# Designing a minibinder against a phosphohistidine phosphatase

The target is a phosphohistidine phosphatase from Alphaproteobacteria.

Target sequence: MRKLTLLRHAKSSWSDHGKADIDRPLTSRGRRGALKIGTYMAEHGIFPDLILCSPSRRTRETLSQINPFLPDGIEVQVEKSIYSAGHGDGLVCYLKSSAIEEAHVMIIGHNPTMQQMALNLASPTAENSYSMIEKKYPTAALTQIRFDIDDWSQLKGRGELLHYVTPKMLPGLPADEED

Starting binder: MEYPVELYNEDDEEYIIEYDEDTDLEEIREFIKEKGLTSYFVDPSKGPFDGYRAIAYHNLDKFLEYLEKLKQ

A model of the two together, with the target as the first chain:
Amino acid sequence: MRKLTLLRHAKSSWSDHGKADIDRPLTSRGRRGALKIGTYMAEHGIFPDLILCSPSRRTRETLSQINPFLPDGIEVQVEKSIYSAGHGDGLVCYLKSSAIEEAHVMIIGHNPTMQQMALNLASPTAENSYSMIEKKYPTAALTQIRFDIDDWSQLKGRGELLHYVTPKMLPGLPADEED
Amino acid sequence: MEYPVELYNEDDEEYIIEYDEDTDLEEIREFIKEKGLTSYFVDPSKGPFDGYRAIAYHNLDKFLEYLEKLKQ
């Protein structure tokens, strides 16, 4: 069994004072959205063994916000290719060829990559949230897919969609309008 | 030998410190408590910090235990 968790970074600021795109931080609303997702992950036992994180400020801040909800000692790898991964084919190839032994891998990245990977790797059913993923994949959207394989090199086709959740779908902390 | 440590509070304010064999773990504990830091990342690679790999912690005692092992 292998599990893949995809997380689009939380809401980021446009008020960056001339900062490059890669340096844009989260907004206050983005941080609260990340906290809702972290809470959901803890409640449902969504605990990665390895986190692949884009080098951008907004993905790293998303990670720091969810981290207190996760087990200690998780390895994090900052992967530049996530920042400009297009539709995600290269990341899938990376998973298959990297000799990753961890059974549960989480990728924290950007659209269109996160949405497109979720659509390409999850199996649609009448009862699951696949159609919601097709319609939108907002900031801090989280997707988990399970594959009946023993090694990432065996990854082919589609897996079972276990989770699709967004901050808007979750109860929680009061929303802040300053975003 | 120095191990880069990145620390964050709840507002994503980042603190970077360098940990080595001469660093007092109780001083790190006091700093984390004083600043209210909630996420801790340490690069376990020996040598200059490159920022591409880290081990993530949020439990203070487990983090300090790991730092102690890195002294070896």

Nothing here comes from a lab measurement: every structure and every outcome is a computed prediction.

## Around the target's helix and the loop beyond it

The first step makes two mutations in the binder: histidine in place of Glu6 and alanine in place of Asp12. Glu6 has no lasting contact with the target. Asp12 rests against the target's Glu61 and Gln65 and hydrogen-bonds to Ser64 and Gln65. Built from the starting design, the variant is predicted to be a much stronger binder, and it becomes the reference, the design that later mutations build on and are compared with.

His6 makes no lasting contact either. Ala12 keeps the packing without the hydrogen bonds, and the backbone bond to the target's Gln65 passes from the binder's Glu10 to Asn9. A small side chain may fit better here, and it no longer holds a negative charge beside Glu61, but this step cannot separate the two mutations.

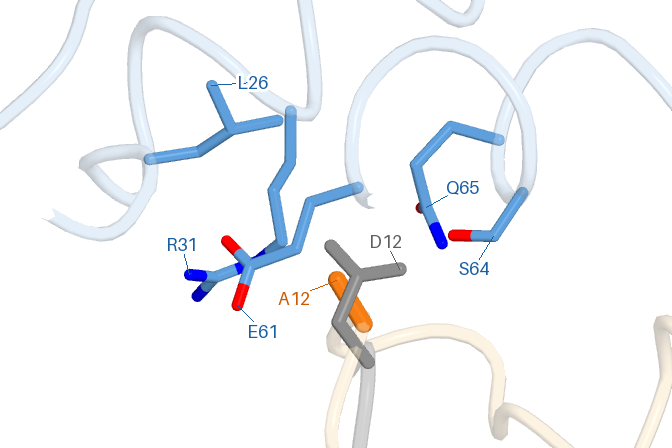
Alanine in place of Asp12 near the target's Glu61, Ser64 and Gln65, with the old side chain gray, the new one orange and target residues blue. Here and below, any dashes link polar atoms that lie close in one sampled model; the description keeps to bonds found in a majority of the models.

Next comes isoleucine in place of His58, a binder loop residue that leans on the target's Pro68, hydrogen-bonds to the backbone of Leu70 and uses its own backbone to bond to Asp72. The model suggests that this leaves affinity far lower, so His58 stays. The variant cannot be placed on the target with confidence. Isoleucine branches close to the backbone and may fit this loop poorly.

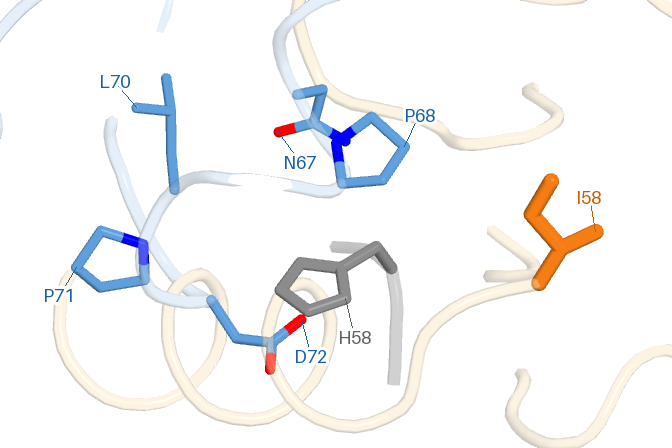
Isoleucine in place of His58, overlaid on the earlier pose near the target's Pro68, Leu70 and Asp72.

In the binder's second strand, Glu14 forms a salt bridge with the target's Arg60. Introduce aspartate in its place and what you get is a decline in predicted binding, so the mutation is dropped. Asp14 finds no steady partner. It has the same charge but is one carbon shorter, which probably leaves the arginine out of reach.

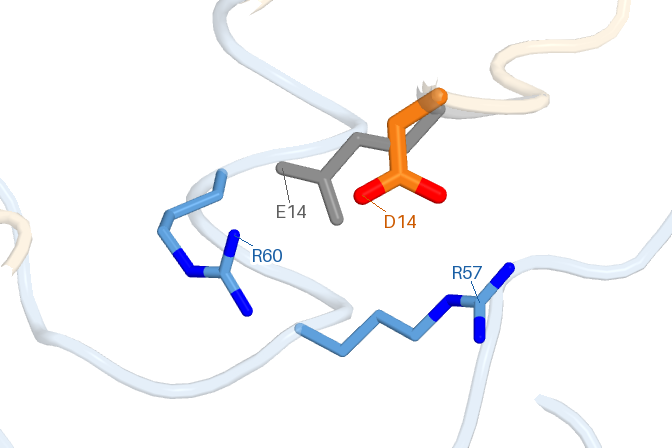
Aspartate in place of Glu14, with the target's Arg57 and Arg60.

Another step tries serine in place of His58, the residue beside the target's Pro68, Leu70 and Asp72. This variant is about the same as the reference in predicted binding and is not adopted. Ser58 keeps the Pro68 contact and the backbone bond to Asp72 but loses the bond to Leu70. That bond therefore looks dispensable, and isoleucine's trouble more likely lies in its shape or greasiness.

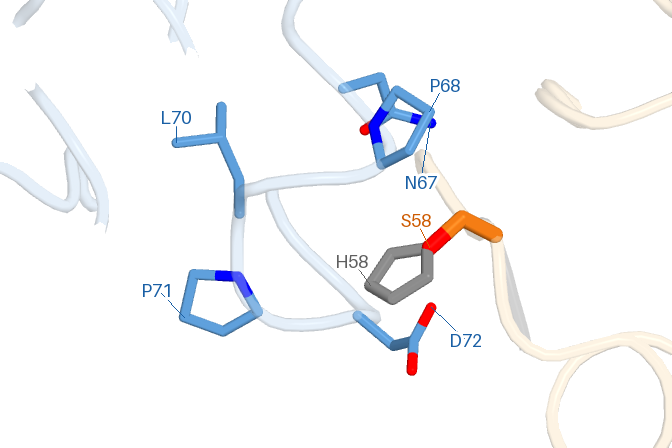
Serine in place of His58, near the target's Pro68, Leu70 and Asp72.

## The binder's strands and a connecting loop

Now two mutations come together: arginine in place of Ala12, which sits against the target's Glu61 and Gln65, and tyrosine in place of Ala56, whose backbone pairs with the target's Gly73 and Ile74. The computed verdict is much worse, and both alanines stay. No reliable binding pose emerges. Either large side chain could crowd the interface, and we cannot tell which is responsible.

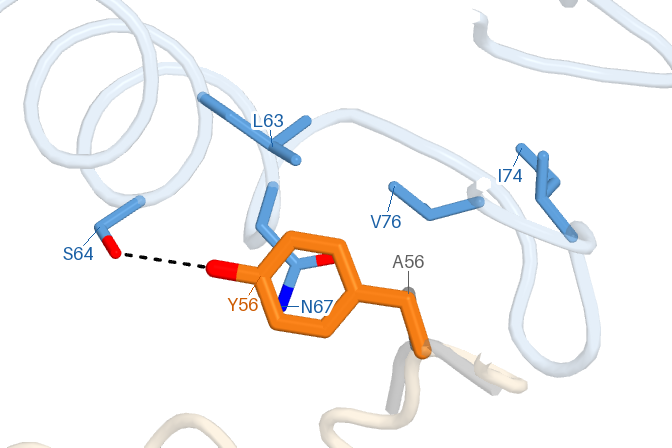
Tyrosine in place of Ala56, with the target's Leu63, Ser64, Asn67, Ile74 and Val76.

The binder's Ser39 lies against the target's Ser64 and hydrogen-bonds to its backbone and to Asn67. Tryptophan in place of Ser39 appears highly detrimental to predicted binding and is discarded. The model again finds no convincing pose. The large ring cannot reproduce serine's short-range hydrogen bonds and probably has no room so near the helix.

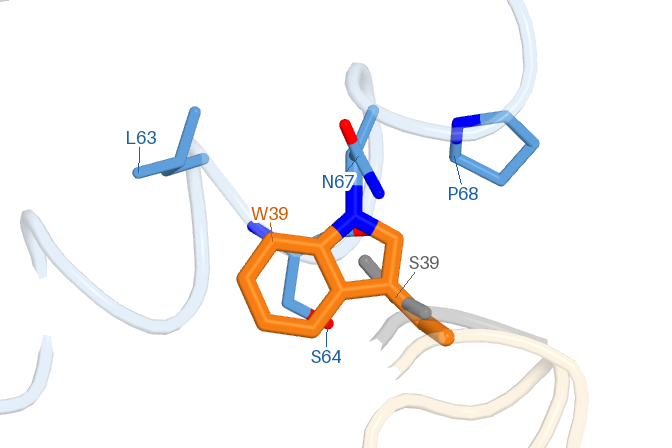
Tryptophan in place of Ser39, with the target's Leu63, Ser64, Asn67 and Pro68.

The following variant has alanine in place of Gly51, a binder loop residue that only grazes the target's Val78. It is predicted to bind neither more strongly nor more weakly, so the reference stands. Ala51 is just as marginal a contact, and its methyl group seems to have little to press against.

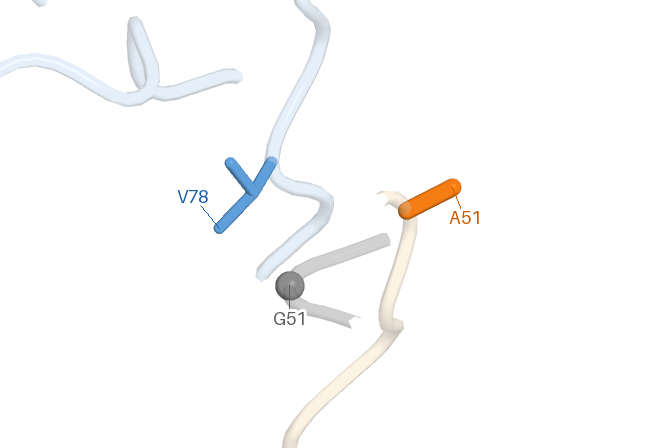
Alanine in place of Gly51 near the target's Val78, with the old binder overlaid on the new pose.

## The turn between the first two strands

Back at the target's Glu61 and Gln65, a step puts asparagine in place of Ala12, which packs against both. The model suggests that affinity ends up far lower, and alanine is retained. Asn12 keeps the packing and adds hydrogen bonds to Ser64 and Gln65, much like the original aspartate. Meanwhile the backbone bond to Gln65 reverts from the binder's Asn9 to Glu10, and the binder's Phe41 loses touch with the target's Val76.

Asparagine is neutral, so charge repulsion cannot be the whole story at this position. More likely, side chains larger than alanine shift how the turn sits on the helix, at a cost their hydrogen bonds do not repay.

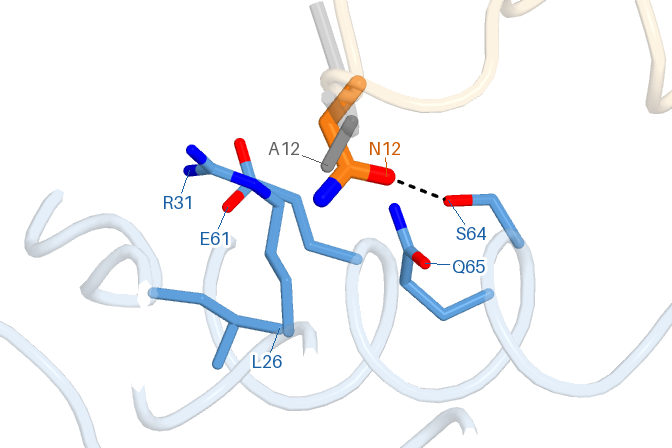
Asparagine in place of Ala12, near the target's Glu61, Ser64 and Gln65.

Then threonine in place of Asn9 is combined with asparagine in place of Ala12. In the reference, Asn9 bonds through its backbone to the target's Gln65, while Ala12 touches Glu61 and Gln65. Introduce both and predicted binding falls steeply, so neither is kept. Thr9 has no stable contact, Asn12 bonds to the target's Ser64, and the binder's Tyr8 loses a hydrogen bond to the target's Arg60. Since Asn12 alone is already costly, we learn only that threonine does not rescue it.

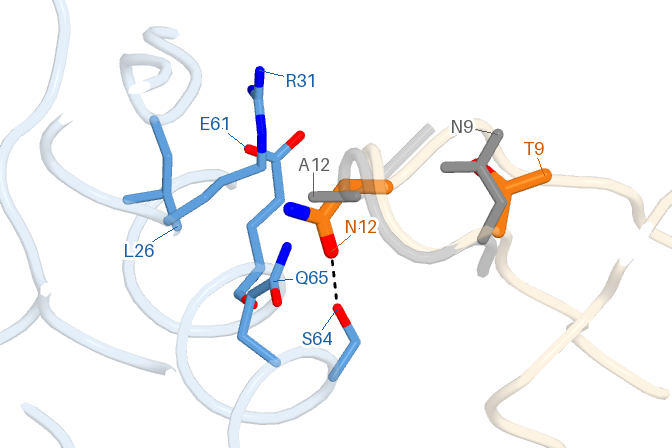
Threonine in place of Asn9 and asparagine in place of Ala12, near the target's Glu61, Ser64 and Gln65.

The binder's Asp11 brushes the target's Arg31 and Gln65. With glutamine in its place, predicted binding is essentially no different, and Asp11 remains. Gln11 makes only a glancing contact with Arg31, which suggests that this position contributes little.

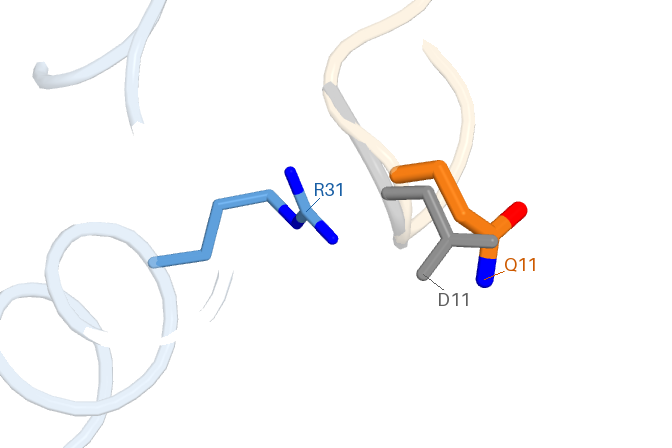
Glutamine in place of Asp11, with the target's Arg31.

## The aromatic side chains

The binder's Tyr57 lies over the target's Asp72 and Gly73, with a backbone hydrogen bond to Asn67. For phenylalanine in place of Tyr57, the computed verdict is better, and this variant becomes the reference. Phe57 makes the same contacts, so they do not explain the gain. Possibly tyrosine's hydroxyl gives up some water on binding without finding a partner in return.

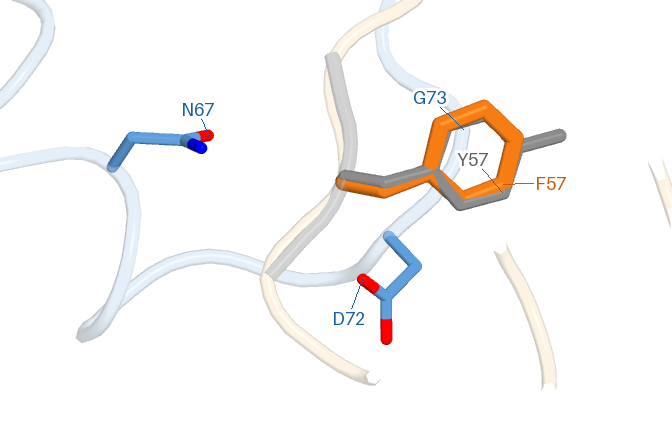
Phenylalanine in place of Tyr57, with the target's Asn67, Asp72 and Gly73.

The binder's Tyr8 hydrogen-bonds to the target's Arg60 and rests on Ser64. Phenylalanine in place of Tyr8 appears inconsequential for predicted binding and is not carried forward. The ring still meets Ser64, while the Arg60 bond disappears, as does the backbone bond from the binder's Asn9 to the target's Gln65. Neither bond seems essential here.

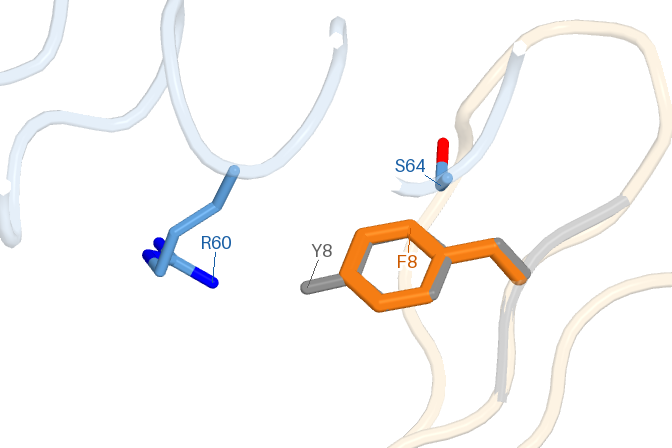
Phenylalanine in place of Tyr8, with the target's Arg60 and Ser64.

Another variant has leucine in place of Phe57, the ring covering the target's Asp72 and Gly73. It is predicted to be the weaker binder, so phenylalanine stays. Leu57 keeps the backbone bond to Asn67 and the Asp72 contact but loses Gly73, although the binder's His58 picks up contacts with Asn67 and Asp72. A flat ring can probably lie against glycine's exposed backbone better than a branched side chain can.

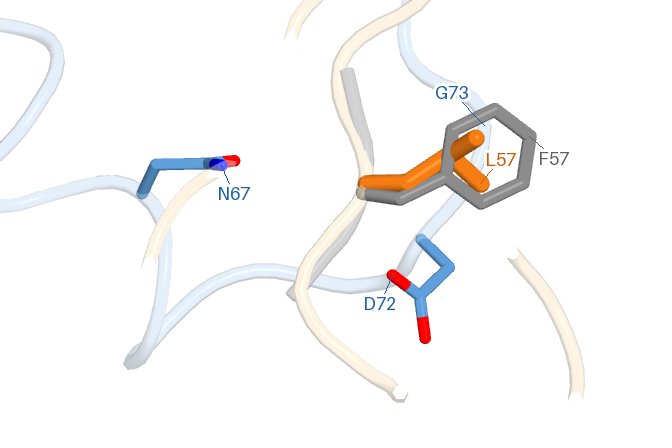
Leucine in place of Phe57, with the target's Asn67, Asp72 and Gly73.

The binder's Phe41 nestles among the target's Leu63, Ser64, Asn67 and Val76. The model suggests that glutamate in its place leaves affinity far lower, and the mutation is rejected. No trustworthy pose is found. The likely reason is that glutamate removes the ring's packing and brings a charge into a partly greasy patch.

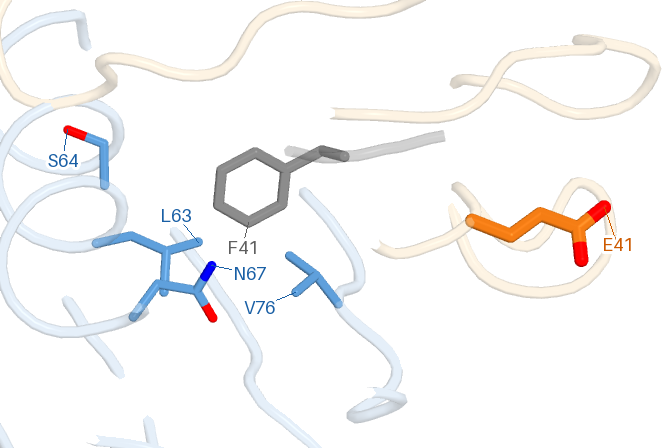
Glutamate in place of Phe41, overlaid on the earlier pose by the target's Leu63, Ser64, Asn67 and Val76.

## The binder's amino-terminal stretch

The binder's Glu2 has no persistent contact with the target. Introduce isoleucine in its place and predicted binding improves, making this variant the reference. Ile2 has no persistent contact either, so the interface offers no explanation. The effect may be indirect, through the binder's fold or overall charge.

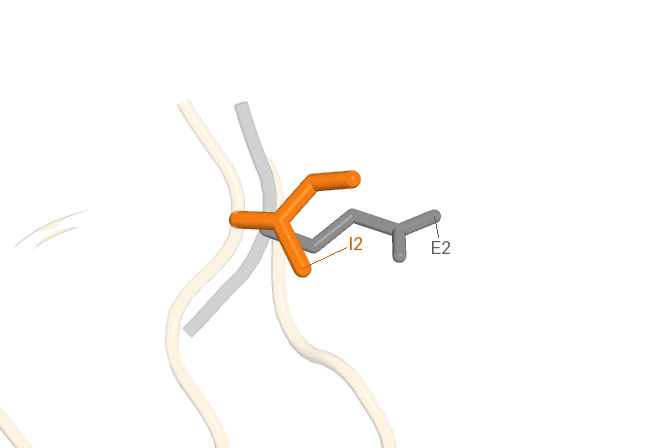
Isoleucine in place of Glu2, with no target residue close enough to draw.

Further along comes glutamine in place of Asn9, whose backbone bonds to the target's Gln65. This variant is predicted to bind far more weakly than the reference, so Asn9 stays. Gln9 has no steady contact, the binder's Ala12 loses the target's Gln65, and the binder's Phe57 loses the target's Gly73. Because the lost Asn9 bond came from the backbone, the asparagine side chain may act by shaping the turn.

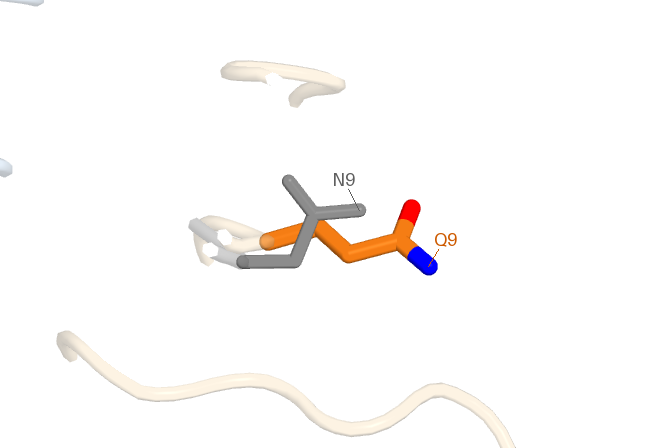
Glutamine in place of Asn9, with no target residue close enough to draw.

## What this target wants

The best design carries Ile2, His6, Ala12 and Phe57. It has a confidently modelled interface and is predicted to bind far better than the start.

Final binder: MIYPVHLYNEDAEEYIIEYDEDTDLEEIREFIKEKGLTSYFVDPSKGPFDGYRAIAFHNLDKFLEYLEKLKQ

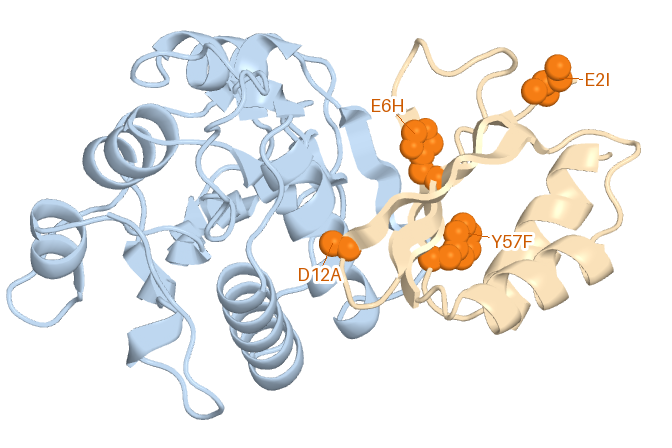
The whole final complex, with the target pale blue, the binder pale orange and the side chains that differ from the start as orange spheres.

The modelled interface has two main parts. The binder's Tyr52, Ala54 and Ala56 pair backbone to backbone with the target's strand from Gly73 to Val78, with a salt bridge from the binder's Arg53 to the target's Glu75 alongside. Next to this, the binder's side chains cover the target's helix from Arg60 to Pro68.

Against that helix, the predictions favor a small alanine at binder position 12, a small hydrogen-bonding serine at 39, a hydrophobic ring at 41, and a glutamate at 14 long enough to reach the target's Arg60. They also favor asparagine at 9 and, over the target's Gly73, phenylalanine at 57. Binder position 58 accepts histidine or serine, and positions 8, 11 and 51 tolerate the modest changes tried. Isoleucine at 2 is favored for reasons the contacts do not reveal.

The predictions argue against bulk at binder position 39, a negative charge at 41, isoleucine at 58, and enlarging 12 and 56 together. They also warn against trading a snug fit at position 12 for extra hydrogen bonds.